Side-chain swaps in a minibinder for a Ralstonia lipoprotein

The target was the Ralstonia protein annotated as "Lipoprotein transmembrane", or possibly one domain of it.

Target sequence: MTLRMTASLLGGALWLAGCAQPYVEPPAGARTVPVEFIRPASGAAAALLVFDDARTCTGQRVAIATNQPARSVRVLTDVPTTMAVNFVRPAGNLTYFCSVAVSFVPLTGHRYQLRSTYSESERGCRAALIESSNGLSWRPVAARYRQWATQSACQPLTDADIAHMRDRTRSEDGSTTLSDLKDLLLPQ

Starting minibinder sequence: MTLEEFLNKVSKELKGLDLSKIDTQEEFEKLADKFFEKFPLKNAGDPQYRINTKFFIQMLIDLRKKQ

Computed backbone of the complex, before any changes:
């Protein structure tokens, strides 16, 4: 425990600060699936959060900090799950910020990729969640996306939102985020 | 002041600080409180908004420690 936590002798890197606690993956034996975090191209920093309360985006946990290597994070299956990408992009003397929360119901036997990017034309970050049962064919997830607002937290998920997230017949529709997904799934 | 304006002012302030001395949660909280006191952020009284904002301050510190 102690030595592993201190093995990050990376010249004074700040591991935890503020109110964010680390995400602890579910214990061994829990039904989990991997979510691979795909960071934006060079020149941008992104952090991955997982929330204790998927409906309200509260109880933020840091799954992958900006100064940590990208990796897969395991999440429980069959319950609503909310993750967020917090994006920081320096541009000269200005720094742009955004957050996109993604909510979905992870399915046993699937694996996921959460991709993020910054759109110069729209001056915003984007996130897209895709799933695969075999690691070869990938499709959009029936997910609910909520962007960072000027309010205290993301708008709570409704029961209709959760029903949408469980409805596998709509995952190929892509109607809610199609243009954003194209930007992340297909290089421009 | 908006969140974007606040965080850009914080980012500028961080350029002048020795961030190697920010090692603990307590030191971070003191620094963040000074930023909230110095720069009047709209909605800073909302606890969840304040927590979210502090996370962005943490990201800025992490970025500067890597530079």
């Amino acid at each position: 425990m102690t030595l592993r936590m201190t093995a990050s002798l990376l010249g004074g890197a700040l591991w935890l600060a503020g109110c964010a606690q680390p995400y602890v993956e579910p214990p061994a034996g829990a039904r989990t699936v991997p979510v691979e975090f795909i960071r934006p191209a060079s020149g941008a920093a992104a952090a991955l959060l997982v929330f204790d309360d998927a409906r309200t985006c509260t109880g933020q946990r840091v799954a992958i900090a900006t100064n940590q290597p990208a990796r897969s994070v395991r999440v429980l299956t069959d319950v609503p799950t909310t993750m967020a990408v917090n994006f920081v992009r320096p541009a000269g003397n200005l720094t742009y910020f955004c957050s996109v929360a993604v909510s979905f119901v992870p399915l046993t036997g699937h694996r996921y990729q959460l991709r993020s990017t910054y759109s110069e034309s729209e001056r915003g970050c984007r996130a897209a969640l895709i799933e695969s049962s075999n690691g070869l064919s990938w499709r959009p997830v029936a997910a609910r996306y909520r962007q960072w607002a000027t309010q205290s937290a993301c708008q709570p998920l409704t029961d209709a939102d959760i029903a949408h997230m469980r409805d596998r017949t709509r995952s190929e529709d892509g109607s809610t985020t199609l243009s954003d997904l194209k930007d992340l799934l297909l290089p421009q | 002041m908006t969140l974007e304006e606040f965080l850009n002012k914080v980012s500028k302030e961080l350029k002048g600080l020795d961030l190697s001395k920010i090692d603990t949660q307590e030191e971070f909280e003191k620094l963040a409180d000074k930023f909230f006191e110095k720069f009047p952020l709209k909605n800073a009284g909302d606890p969840q908004y304040r927590i979210n904002t502090k996370f962005f301050i943490q990201m800025l510190i992490d970025l500067r420690k890597k530079q």

All structures and binding effects here were computed rather than measured, so they may be mistaken.

Trial 1. The swap L3K, in the binder's first helix, was predicted to weaken binding. It replaced a hydrophobic leucine with a positively charged lysine. Neither version could be placed reliably on the target, so no contact explained the difference, and the starting design remained the running best.

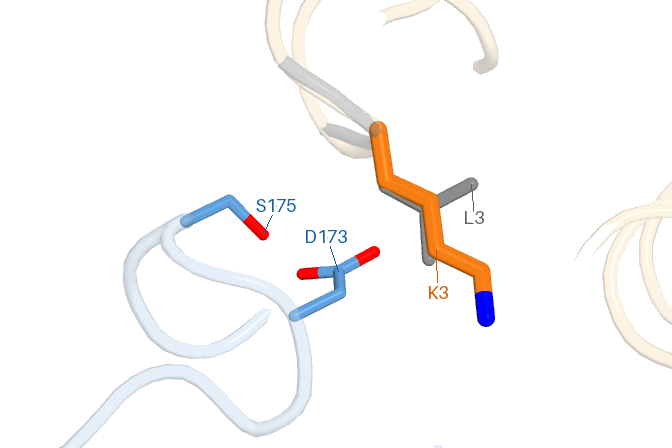
L3K with target D173 and S175, the old binder laid onto the new pose; in the close-ups the old side chain is gray, the new one orange and target residues blue. The close-ups each come from a single predicted structure, whose polar contacts are dashed; the text counts only contacts that most of the models share.

Trial 2. D46V, in a binder loop, was expected to give a weaker binder. An acidic side chain became a branched, nonpolar one, but the binder's position was uncertain both before and after, which left the reason open. The aspartate stayed.

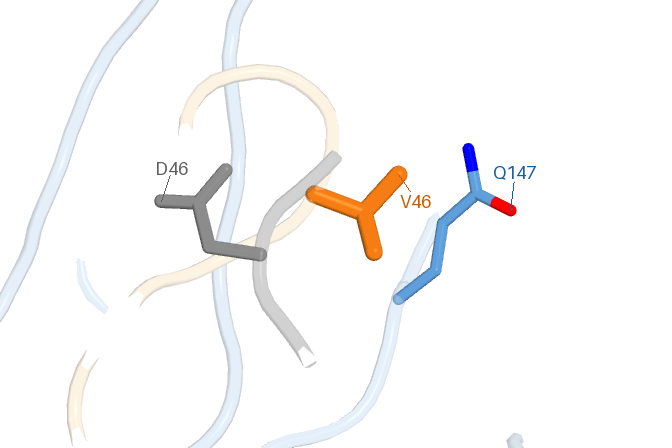
D46V with target Q147, the old binder superimposed on the new pose.

Trial 3. With E4R, a charge reversal in the first helix, predicted binding weakened. The binder still had no dependable placement, so there were no trustworthy contacts to compare, and the swap was dropped.

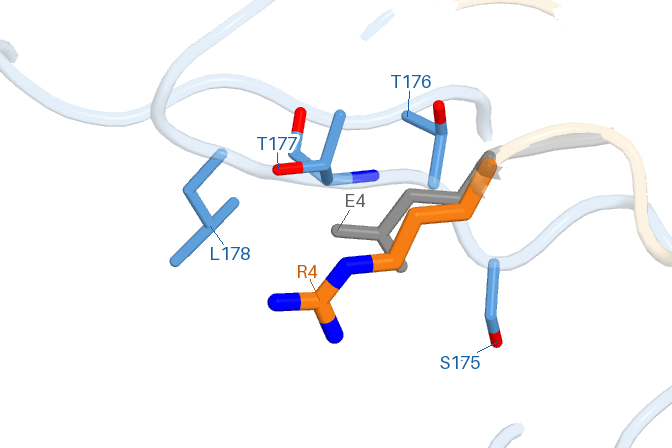
E4R with target S175, T176, T177 and L178, the old binder overlaid on the new pose.

Trial 4. Q48M, in the third helix, was predicted to weaken binding. Methionine lacks glutamine's hydrogen-bonding amide, but with neither design settled on the target, there was no telling whether that mattered. The starting design was still the running best.

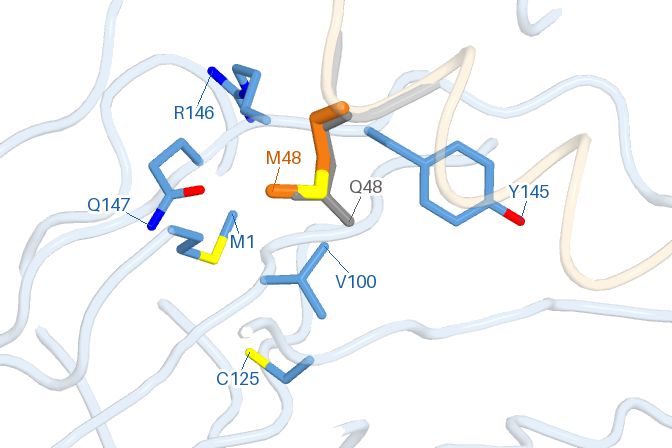
Q48M with target M1, V100, C125, Y145, R146 and Q147, the old binder laid onto the new pose.

Trial 5. With E4Q, in the first helix, the modelled interface improved greatly. The binder now took up a well-defined position, in which its Q4 hydrogen-bonded to the backbone of target T95 and rested against target F97. Consider how small the change was: glutamine has nearly the shape of glutamate, but it is neutral and can donate a hydrogen bond. A neutral amide was probably easier to tuck between a backbone and an aromatic ring than a charged group, which would also fit the poor result with arginine. This design became the running best.

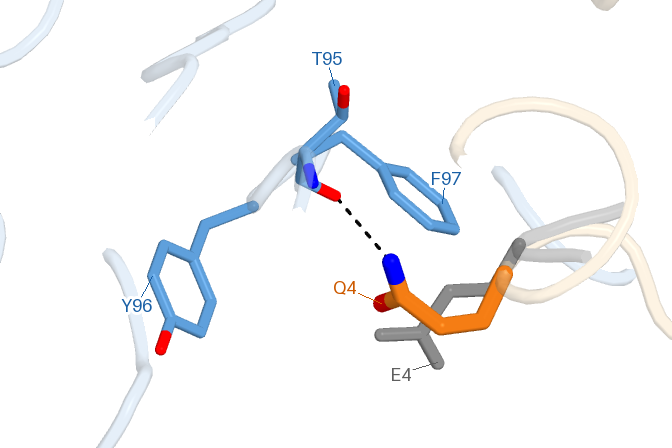
E4Q with target T95, Y96 and F97.

Trial 6. F55N, in the third helix, was predicted to strengthen binding. The phenylalanine had touched target C19, A20, A47, L49, V62 and N86, whereas the asparagine made a hydrogen bond to target N86. Its neighbors gained contacts too: binder N52 also bonded to target N86, and binder I51 settled against target Q60. So a broad spread of contacts was traded for a small polar network. A likely reading is that the amide of target N86 was better served by hydrogen-bonding partners than by a bulky ring. The swap joined E4Q in the running best.

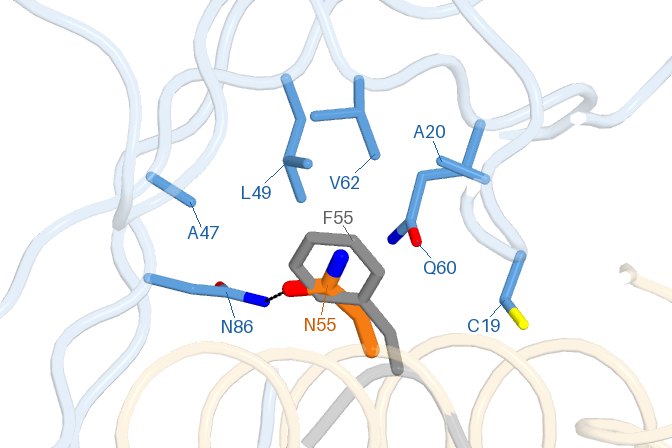
F55N with target C19, A20, A47, L49, Q60, V62 and N86.

Trial 7. Y49I, also in the third helix, made the modelled interface deteriorate. The tyrosine had lain against Q151 and S152 in a target loop, and the isoleucine found no lasting contact. Binder D46 also lost its hold on target S152, and binder Q48 left target T58. New hydrogen bonds did appear, from binder S11 to target T95 and from binder Q48 to the backbone of target T56 and C57, but they apparently could not make up for the reach and flat face of the ring. The tyrosine was kept.

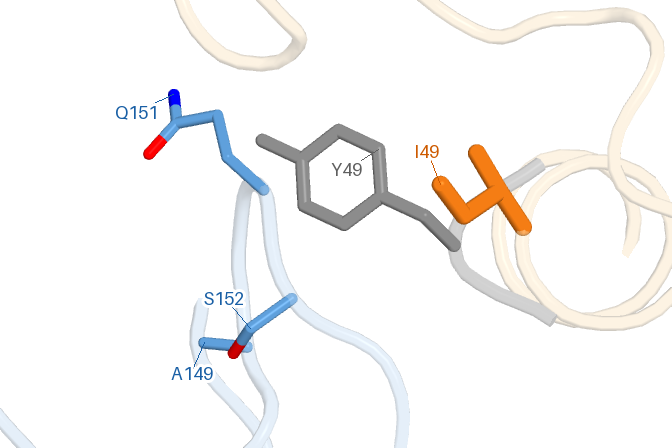
Y49I with target A149, Q151 and S152.

Trial 8. N55W was expected to give a much weaker binder. From the third helix, the tryptophan spread over target C19, A20, L49, Q60 and V62, while binder Q48 met target S152 and binder N52 bonded to the backbone of target Q151. But the hydrogen bonds to target N86 from binder positions 52 and 55 were gone, as was the packing of binder D46 against target S152. As with phenylalanine, covering more surface seemed a poor exchange for the polar network. The running best kept its asparagine.

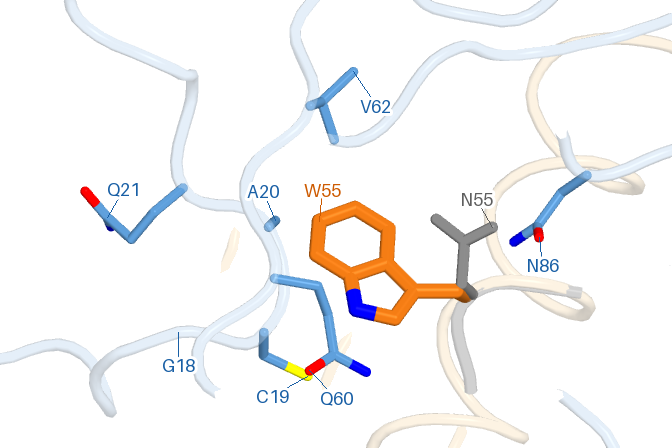
N55W with target G18, C19, A20, Q21, Q60, V62 and N86.

Trial 9. With I51A, in the third helix, the modelled interface improved. The isoleucine had leaned on target Q60; with alanine, the binder's own backbone hydrogen-bonded to that residue. Binder Q48 gained a bond to the backbone of target T56, while binder N52 gave up its bond to target Q60 and binder D46 parted from target S152. Trimming the side chain may have given the target's glutamine room to reach the helix backbone. Notice that the binder's D46 contact was dispensable here, which suggests that Y49I had suffered mainly from losing the tyrosine itself. I51A was carried forward.

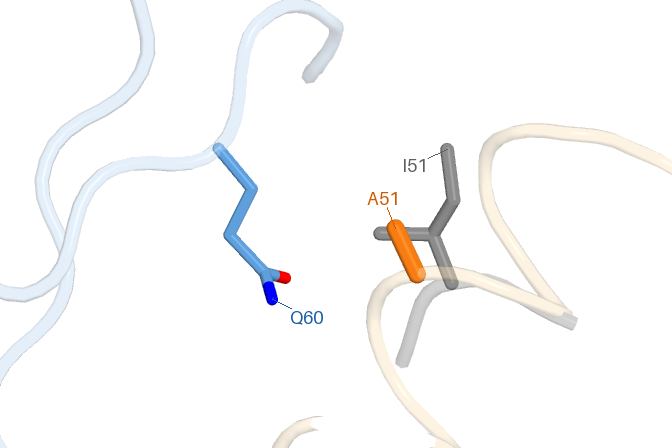
I51A with target Q60.

Trial 10. N55M was predicted to weaken binding sharply. In the running best, this third-helix asparagine touched target L49 as well as bonding to target N86. Methionine kept the L49 contact and reached target Q60 and V62, but it made no bond to N86, and binder N52 lost its own. Phenylalanine, tryptophan and methionine thus told the same story: each was larger than asparagine, and none supported the network around target N86. The swap was set aside.

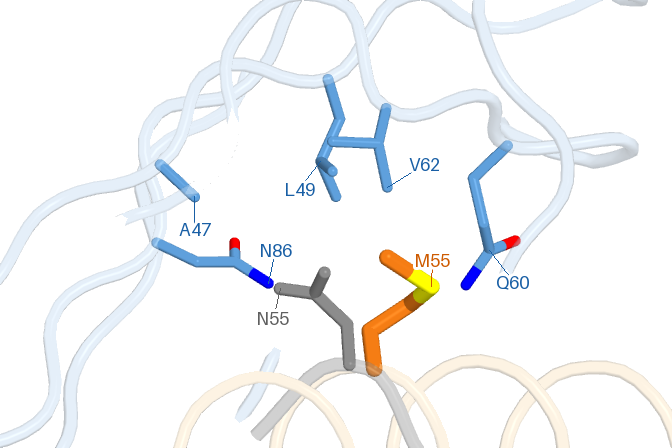
N55M with target A47, L49, Q60, V62 and N86.

Trial 11. Q25I, in the second helix, left predicted binding about the same. The glutamine had only grazed target A17, G18, C19 and A20, and the isoleucine made firmer contact with C19. Meanwhile binder Q48 exchanged its contact with target T58 for a hydrogen bond to the backbone of target C154. Position 25 seemed to lie at the rim of the interface, where a little extra hydrophobic contact counted for little. The running best was unchanged.

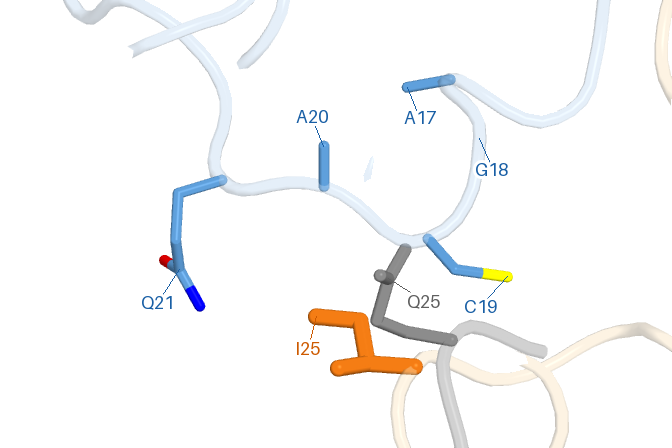
Q25I with target A17, G18, C19, A20 and Q21.

Trial 12. With N8D, in the first helix, the modelled interface held roughly steady. Like the asparagine before it, the aspartate sat against target L94 and hydrogen-bonded to the backbone of target T95. The two side chains have the same length and both can accept a hydrogen bond, which probably explains why the added charge was tolerated. With no clear gain, the running best retained N8.

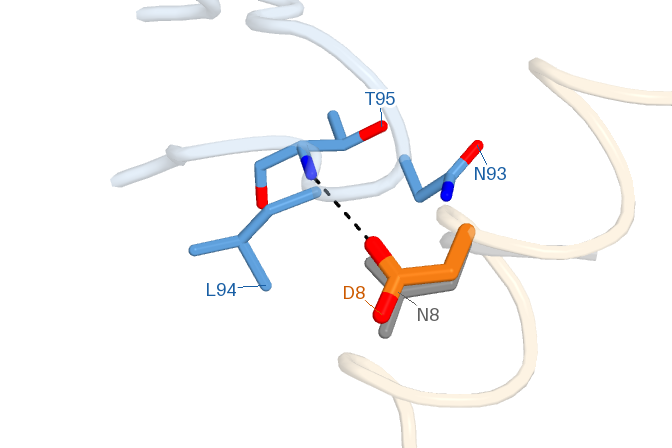
N8D with target N93, L94 and T95.

Trial 13. F56V, in the third helix, caused a large deterioration in the modelled interface. The phenylalanine had nestled against N86, V88, F97 and C98 on the target's strands, whereas the valine only brushed N86 and V88. The losses spread: binder Q4 came away from target F97, binder L60 from target P90, and the backbone of binder L7 no longer bonded to target T95. The ring appeared to be an anchor that helped seat both the first and third helices, and it stayed.

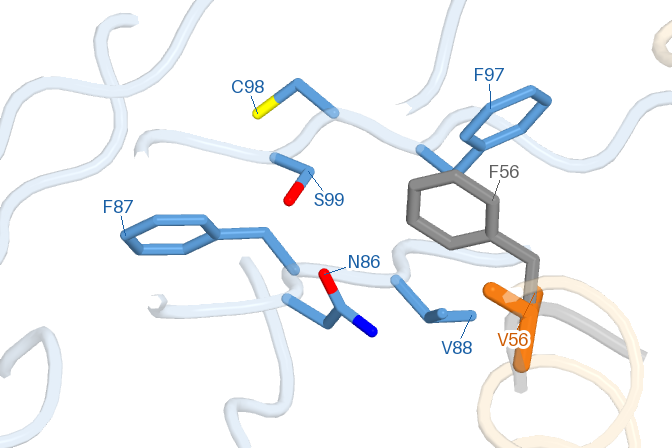
F56V with target N86, F87, V88, F97, C98 and S99.

Trial 14. F56I, at the same position, was expected to make a far weaker binder than the running best. Though larger than valine, isoleucine merely skimmed target N86, V88 and F97, where the ring had fitted closely. The backbone bond from binder L7 to target T95 was lost again, and a new bond to T95 from binder S11 did not compensate. Being hydrophobic was evidently not enough; the site seemed to need the size and flat shape of the ring. Phenylalanine was retained.

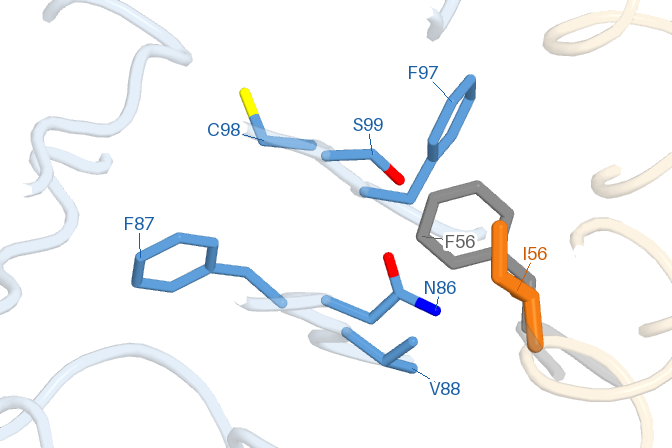
F56I with target N86, F87, V88, F97, C98 and S99.

Trial 15. N8Q, in the first helix, was predicted to weaken binding. The glutamine still touched target L94, but it lost asparagine's hydrogen bond to the backbone of target T95. The bond from binder L7 to T95 went too, along with the contact between binder L60 and target P90. Set beside the neutral result for aspartate, this suggested that length mattered more than charge here, with an extra methylene putting the amide out of register. The swap was not kept.

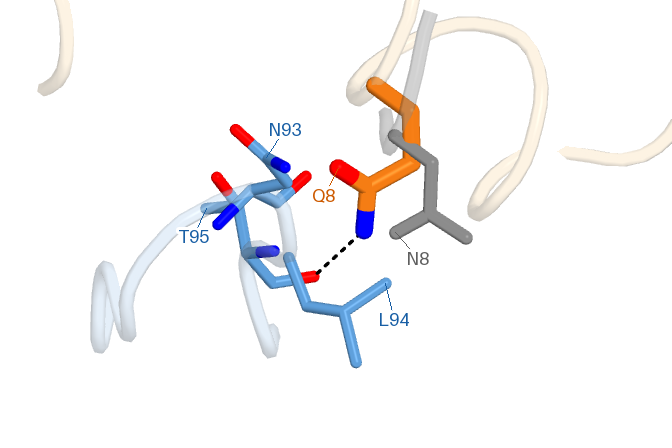
N8Q with target N93, L94 and T95.

The best design overall carried E4Q, F55N and I51A. It had a confidently modelled interface and was predicted to bind far more strongly than the start.

Final sequence: MTLQEFLNKVSKELKGLDLSKIDTQEEFEKLADKFFEKFPLKNAGDPQYRANTKNFIQMLIDLRKKQ

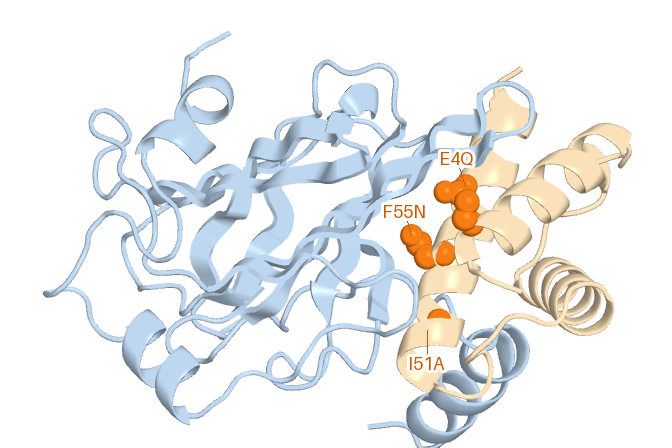
The whole final complex, with the target pale blue, the binder pale orange and the side chains from E4Q, I51A and F55N as orange spheres.

So what did this target want from a binder? On the binder's first helix, the predictions favored a close fit to the target strand bearing L94, T95 and F97. That meant a neutral glutamine at position 4, rather than glutamate or arginine, and a short asparagine or aspartate at position 8, rather than the longer glutamine. Binder L3 and L7 added nonpolar contact with target F97.

On the binder's third helix, they favored aromatic rings at position 56, against the target's strands, and at position 49, against the target loop from T150 to S152. Between these they preferred a small alanine at 51 and an asparagine at 55, which joined binder N52 in hydrogen bonding to target N86. Binder M59, L60 and L63 extended the nonpolar contact toward target A45 to A47, V88 and P90, though no swap tested them.

The changes to avoid, by these predictions, were branched aliphatic side chains in place of either ring and bulky hydrophobic ones at binder position 55. Neighboring positions had opposite needs: a large ring was favored at 56, and a small polar amide at 55.